Researcher: The target is a bacterial acyl-CoA-binding protein: MSDIQAAFEQAAKDVQSLSDRPDNDTLLRLYALYKQGSEGDVNGPKPGFFDFVGTAKYEAWEKIKGTDQTEAKKKYVDLVKKLRG

The starting binder is a nanobody: QVQLQESGGGLVQAGGSLRLSCAASGTDIFTLMDGWYRQAPGKQREWVAGIDMDGTPRYADFVKGRFTISRDNAKNTVFLQMNSLKPEDTAVYYCNRRELWLSSADAPWGKGTQVTVSS

Here is the predicted structure of the unmutated complex.
């Protein structure tokens, strides 16, 4: 397992222990970076119109389409570190 | 584990009002209360009302101004004020939870609260 993969997996565990809730934009960015790092570019069907949370998550992931998976993992790790502070 | 608890249902005459509440217990910082659905016997569960990411209430067409959704994010509680109730509003009402993080596609439903509107 690469050093960045190990750090990425640890950051995903660490984010669950945050004491303060980040704002919605930060939570959407965490989601998007995690998905981009894990799965690459946005895929699958867009959520239905009334699924506002699902739509926001899909759109956040879509906005970073093309970001290298390793780079997305690094950005995710950095963001989680910043939030843990 | 997070559990959803709906309350406030009951029997009411047509034209009456009810206020539904839904609280999540065992919450984490990623839990977001999304809105309300209903299911009448023999029918599929249908969306009633929700609050979008900007905090704007949204409603299914059949609501026609009769219901008002609100939420208290600090308490992970969502409310549905139901006015001018009609017999066709009779259903079990469910709240739904969304998470802004890696939520399960199989988010658990609560037991719901029965709303019965008599003519």
């Amino acid at each position: 397992m690469s050093d960045i993969q190990a750090a990425f997996e640890q950051a995903a565990k660490d984010v669950q222990s945050l004491s303060d809730r980040p704002d919605n934009d930060t939570l959407l960015r965490l989601y998007a970076l995690y998905k981009q790092g894990s799965e690459g570019d946005v895929n699958g069907p867009k959520p239905g119109f009334f699924d506002f949370v699902g739509t926001a998550k899909y759109e956040a992931w879509e906005k970073i389409k093309g970001t290298d998976q390793t780079e997305a993992k690094k950005k995710y790790v950095d963001l989680v570190k910043k939030l843990r502070g | 584990q997070v559990q959803l608890q709906e309350s406030g249902g009951g029997l009411v005459q047509a034209g009456g009002s009810l206020r539904l509440s839904c609280a999540a217990s065992g919450t984490d910082i990623f839990t977001l209360m999304d809105g309300w659905y209903r299911q009448a016997p023999g029918k599929q569960r249908e969306w009633v009302a929700g609050i979008d990411m900007d905090g704007t209430p949204r409603y299914a067409d059949f609501v026609k101004g009769r219901f008002t959704i609100s939420r208290d994010n600090a308490k992970n509680t969502v409310f549905l004020q139901m006015n001018s109730l009609k017999p066709e509003d009779t259903a079990v009402y469910y709240c739904n939870r969304r998470e802004l993080w890696l939520s399960s596609a199989d988010a658990p439903w609560g037991k719901g609260t029965q709303v019965t509107v008599s003519s």

What is the site like?

Modeller: The target's helices contribute nonpolar and aromatic residues, including V15, L27, L28, L30, Y31, Y34, F52 and V53, alongside N24 and K57. Its loops add S19, R21, F50 and D51, among others. Numbering is sequential along each chain, without an antibody scheme. All structures and changes in binding here are predicted, not measured. Each candidate is compared with the parent, the best design so far. The starting design has no reliable pose.

Researcher: Is it true that the binder with F30Y, D52N and R98E binds more poorly than the parent?

Modeller: Yes, weaker binding is predicted, so the parent stays. Neither design has a dependable pose, so contacts cannot explain the difference.

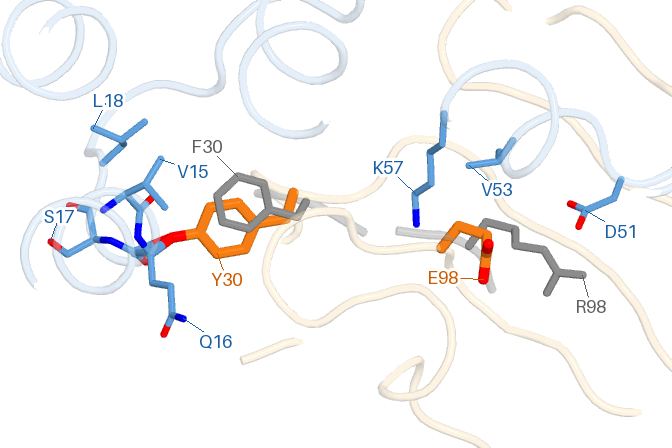
F30Y and R98E are shown near target V15, Q16, D51 and K57, with old side chains gray, new ones orange and target residues blue. Here and below, any dashes link polar atoms that lie close in one sampled model; the text goes by what most predictions agree on, which may be fewer bonds.

Researcher: Would a candidate with T31V, D54N and R98Q bind less well?

Modeller: No, it is predicted to bind far better, and becomes the parent. A pose emerges: binder V31 makes a backbone hydrogen bond to target R21, N54 grazes target N24, and Q98 rests against target V53. Removing a charge beside that valine may help, but no substitution is isolated.

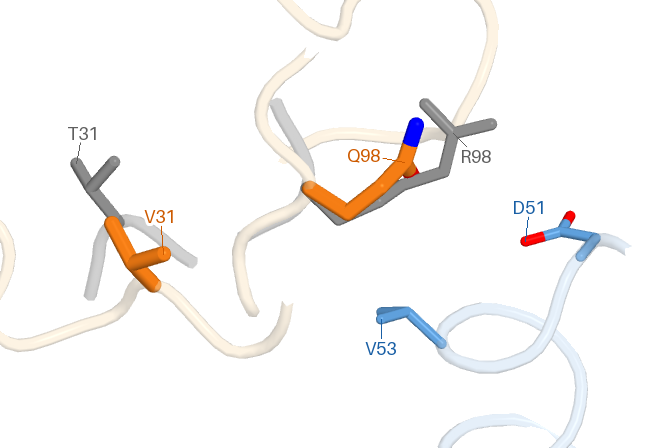
R98Q and T31V are shown with target D51 and V53.

Researcher: Are I29S and W101Y worth making?

Modeller: Probably not; predicted binding falls sharply and the pose becomes uncertain. In the parent, I29 lies against target S19 and R21, and W101 against target L30, Y31 and Y34. Smaller, more polar replacements plausibly cover these surfaces poorly.

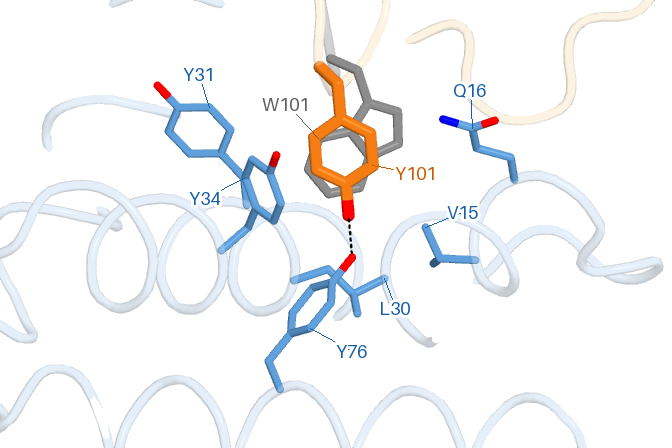
W101Y is shown with target L30, Y31 and Y34.

Researcher: Does combining F30V, L32Q and W101M raise, lower or preserve binding?

Modeller: It lowers predicted binding greatly, leaving no trustworthy pose. The parent's F30 meets target Q16 and L27, and its L32 meets target L27, V53 and K57. Losing the rings at 30 and 101 while making 32 polar probably strips away hydrophobic contact.

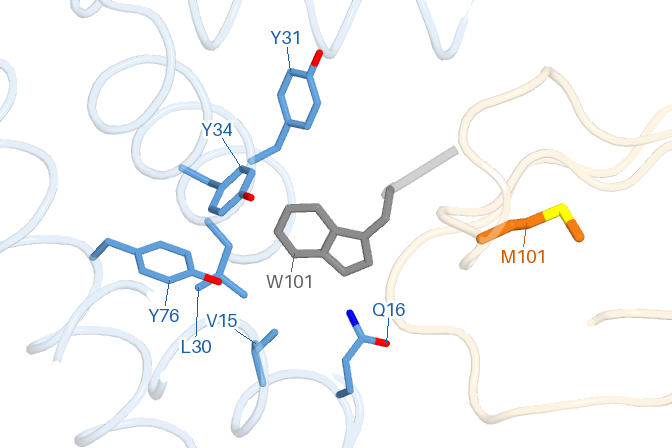
W101M is laid onto the parent's pose, near target L30, Y31 and Y34.

Researcher: Better, worse or a tie for I29W with L32R?

Modeller: Far worse, as computed, with no settled placement. Tryptophan may be too bulky beside target S19 and R21, and arginine would bring positive charge near target K57, where leucine offers a nonpolar surface.

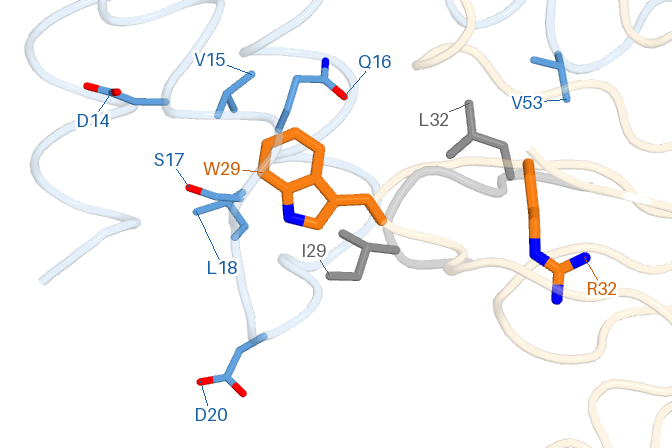
I29W and L32R are laid onto the parent's pose, with target L18, D20 and V53.

Researcher: My colleague expects N54D, L100I and W101F to weaken binding. Do you agree?

Modeller: Yes, the predicted loss is large. Binder D54 still skims target N24, and I100 keeps leucine's contacts with target L27, L28 and Y31. F101, however, touches target V15 and L30 and gives up Y31 and Y34, suggesting that tryptophan's larger ring is needed to reach those tyrosines.

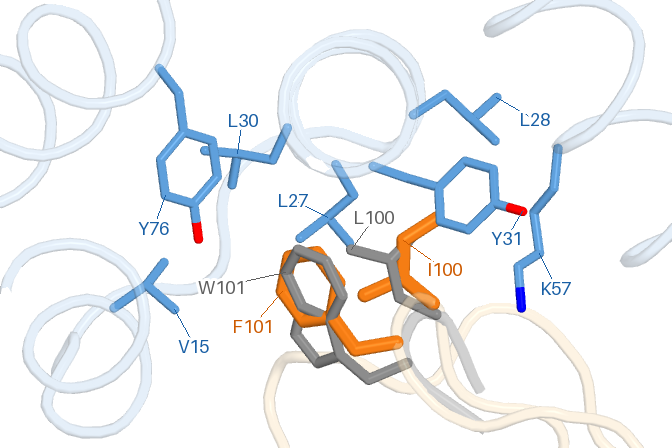
L100I and W101F are shown with target V15, L27, L30 and Y31.

Researcher: Would N54D with Q98L bind less well than the parent?

Modeller: Yes, less well by prediction. Binder L98 meets target V53 as glutamine does, and position 54 stays at the fringe of target N24, so the contacts leave the loss unexplained.

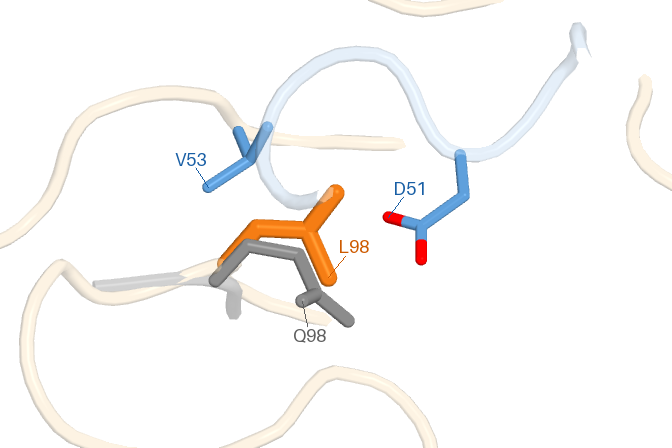
Q98L is shown with target D51 and V53.

Researcher: I am thinking about D28A, F30L and M33F. Worth it?

Modeller: Probably not; a steep drop in binding is predicted, and the candidate cannot be placed reliably. In the parent, D28 only brushes target R21, F30 sits against target Q16 and L27, and M33 against target F52 and V53. Losing the aromatic ring at 30 is a plausible cause, though the other substitutions may contribute.

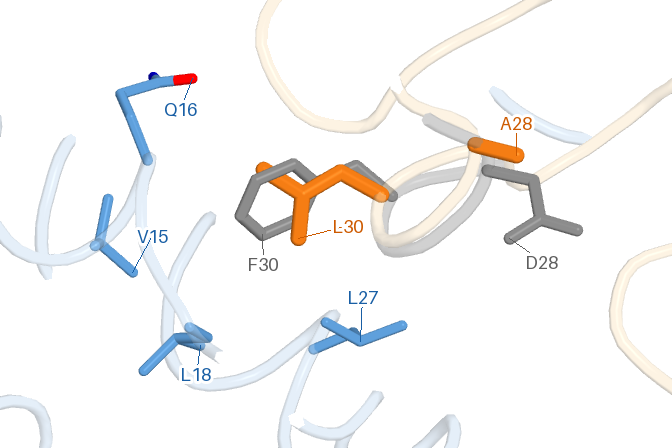
F30L and D28A are shown with target V15, Q16, L18 and L27.

Researcher: Do V31T, N54D and Q98E together raise, lower or preserve binding?

Modeller: They are expected to lower it. The substituted positions keep their contacts, but binder L102 loses its backbone hydrogen bond to target K57, and S104 its hydrogen bond to target D51. Negative charge near that aspartate may displace CDR3.

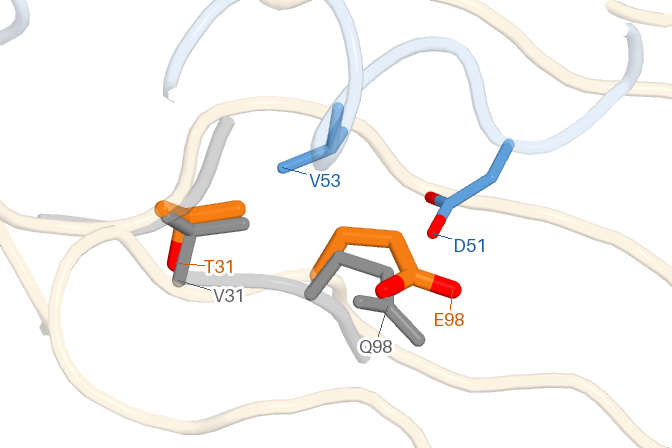
Q98E and V31T are shown with target D51 and V53.

Researcher: How would you tag V31T, E99D and A105S: better, worse or tie?

Modeller: Worse, in the prediction. The parent's E99 makes a backbone hydrogen bond to target K57, whereas D99 only skims target V53 and K57. Binder position 31 keeps its backbone bond to target R21, and 105 has no lasting contact either way. The shorter aspartate may shift the loop enough to cost the bond to K57.

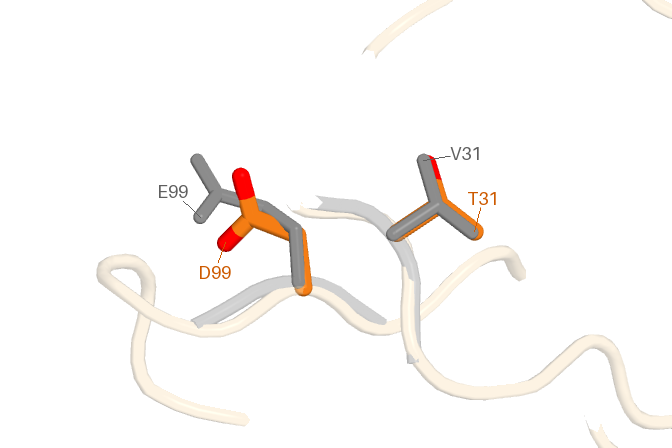
E99D and V31T are shown, with no target residue close enough to be drawn.

Researcher: Is my colleague right that F30S, R58V and L102Q give a poorer binder?

Modeller: Yes, a far poorer one is predicted, with no dependable pose. Serine would offer little of the surface that binder F30 lays against target Q16 and L27, and valine may not reach target F52 as R58 does. Binder L102 bonds to target K57 through its backbone, so the role of its side chain is less clear.

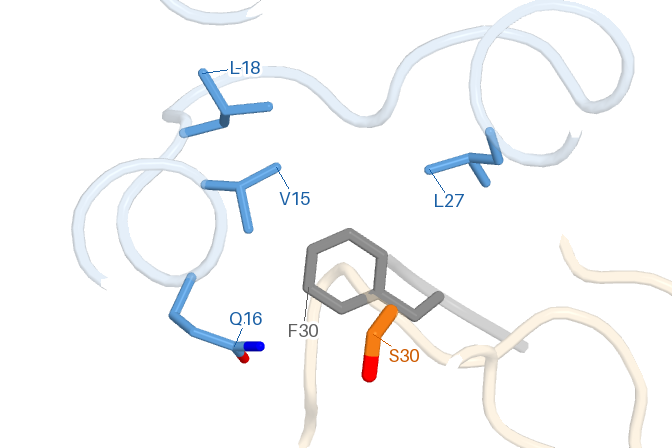
F30S is shown with target V15, Q16, L18 and L27.

Researcher: Would D52F with T56G bind less well than the parent?

Modeller: No, it is modelled to bind better, and both substitutions pass into the new parent. Neither old residue has a lasting target contact. The binder's new F52 rests against the target's own F52, and neighbouring binder M53 gains a backbone hydrogen bond to target N24. The pairing of aromatic rings is a likely source of the gain, although G56, still out of contact, could help by letting CDR2 adjust.

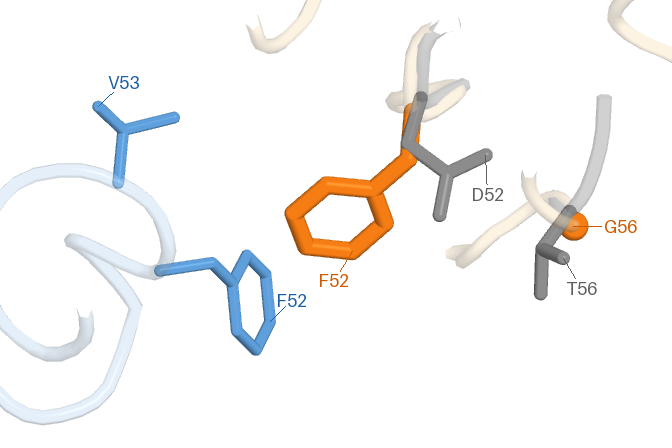
D52F and T56G are shown with target F52 and V53.

Researcher: Are F30Q and S104I worth trying?

Modeller: Probably not; computed binding drops greatly and the pose is no longer reliable. This parent's F30 lies against target V15, Q16 and L27, a largely nonpolar patch that glutamine probably suits poorly. Isoleucine also removes the hydroxyl from binder S104, which hydrogen bonds to target D51. Either loss could matter.

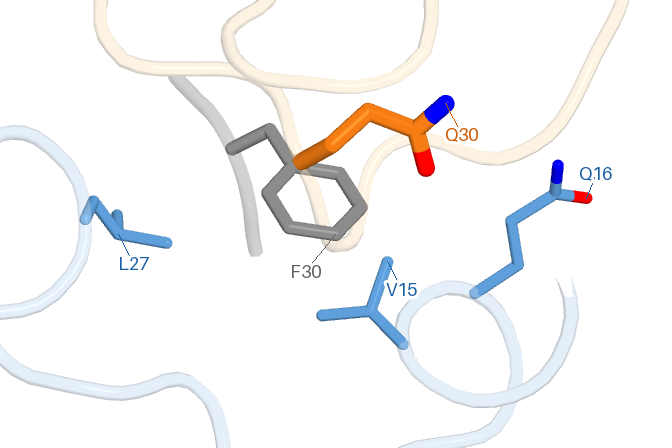
F30Q is shown with target V15, Q16 and L27.

Researcher: Does I29P with L100I raise, lower or preserve binding?

Modeller: It lowers predicted binding. Binder P29 keeps the contact and backbone bond with target R21 but loses isoleucine's contacts with target L18 and S19, while I100 lets go of target L28. Binder L32 picks up target N24 and L28, apparently without making up the difference.

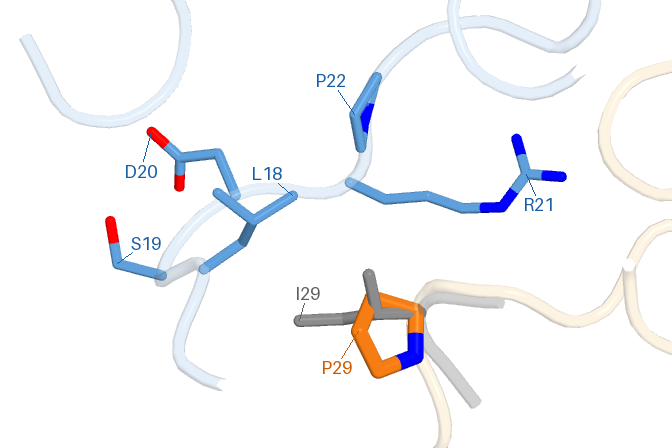
I29P is shown with target L18, S19, D20, R21 and P22.

Researcher: Better, worse or a tie for F30N, R58V and S103N?

Modeller: Far worse by prediction, with an uncertain pose. In this parent, R58 only grazes target F52 and S103 only grazes target K57. That points suspicion at position 30, where a small amide replaces the ring against target V15, Q16 and L27, though its effect is not isolated.

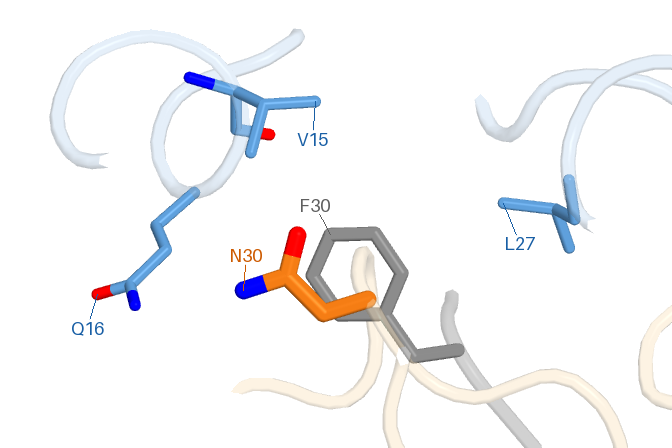
F30N is shown with target V15, Q16 and L27.

Researcher: My colleague thinks L32G, F52L and E99T would weaken binding. What is your view?

Modeller: The prediction agrees, by a wide margin, and gives no settled pose. Glycine removes the side chain that binder L32 sets against target V53, and leucine at 52 gives up the aromatic pairing with target F52. Both plausibly thin the hydrophobic interface. Binder E99 touches target V53 and K57 only lightly in this parent.

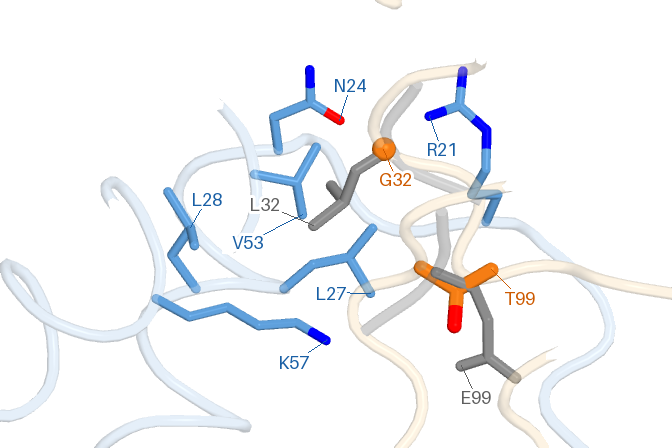
L32G and E99T are shown with target N24, L27, L28, V53 and K57.

Researcher: Would a candidate with V31R, E99D and S103G bind less well?

Modeller: Yes, much less well as modelled, and without a trustworthy pose. The parent's V31 makes a backbone bond to target R21, so arginine there could bring like charges together. Binder E99 and S103 only brush target K57, but replacing them might alter the shape or flexibility of CDR3.

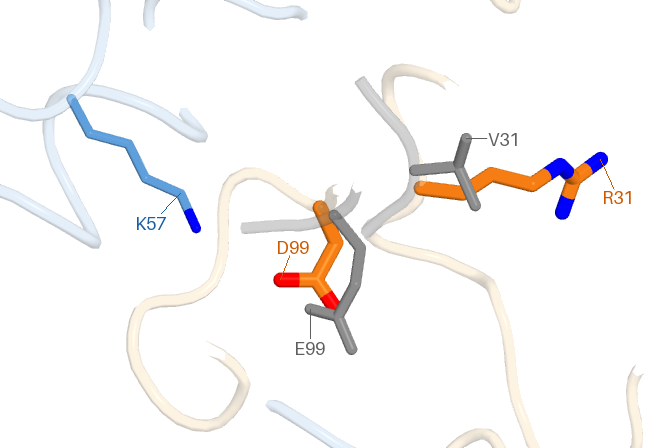
E99D and V31R are shown with target K57.

Researcher: I am considering D28Q, F30W and M33W. Worth it?

Modeller: Probably, yes; a gain in binding is predicted, and all three are kept. Binder W30 retains phenylalanine's contacts with target V15 and L27, and trades target Q16 for the nonpolar L18 and L30. W33 meets target F52 and V53 as methionine does, and Q28, like aspartate, skims target R21. The larger ring at 30 may fill the hydrophobic patch more fully, but the credit cannot be divided among the three.

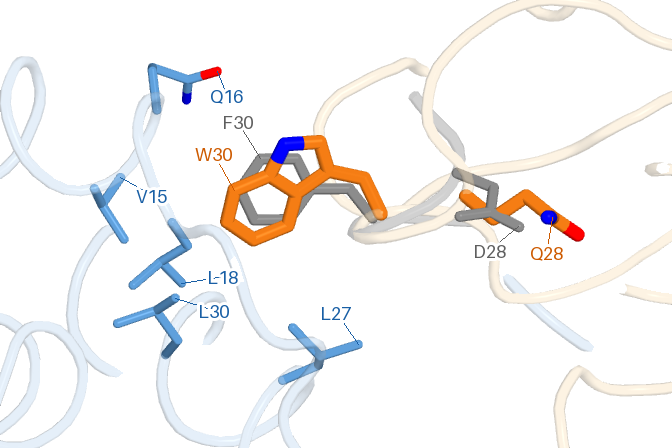
F30W and D28Q are shown with target V15, Q16, L18, L27 and L30.

Researcher: Which design is best overall?

Modeller: That candidate, which carries D28Q, F30W, T31V, M33W, D52F, D54N, T56G and R98Q. It is predicted to bind far better than the starting design, and its interface is modelled with confidence.

Its sequence is: QVQLQESGGGLVQAGGSLRLSCAASGTQIWVLWDGWYRQAPGKQREWVAGIFMNGGPRYADFVKGRFTISRDNAKNTVFLQMNSLKPEDTAVYYCNRQELWLSSADAPWGKGTQVTVSS

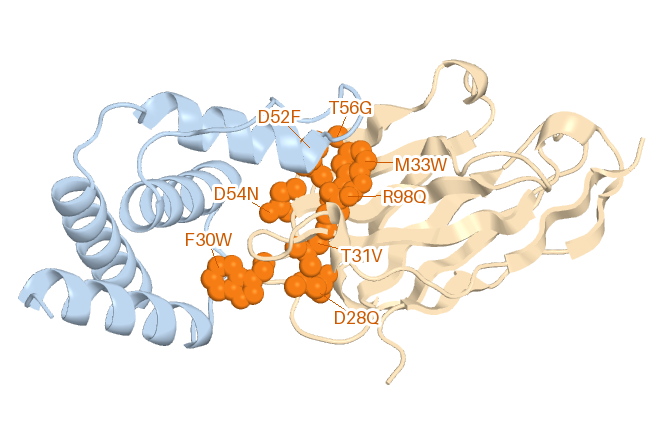
The final complex is shown with the target pale blue, the binder pale orange and the side chains that differ from the start as orange spheres.

Researcher: What does this target want from a binder?

Modeller: The predictions favor large hydrophobic side chains against its helices. They favor tryptophan at binder position 30 for target V15, L18, L27 and L30, tryptophan at 101 for target L30, Y31 and Y34, and leucine at 100 for target L27, L28 and Y31. Another patch, target F50, F52 and V53, is covered by binder L32, W33, W47, F52 and R58, with a neutral glutamine at 98.

Hydrogen bonds, mostly from the binder's backbone, surround these patches. Binder I29 and V31 bond to target R21, M53 to target N24, and E99, L100 and L102 to target K57, while serine at 104 bonds to target D51.

The predictions disfavor smaller or more polar residues at binder positions 30 and 101, replacing I29 or L32, aspartate at 54 or 99, and charge at 98. Every candidate combines substitutions, so these preferences are inferences from the pattern as a whole.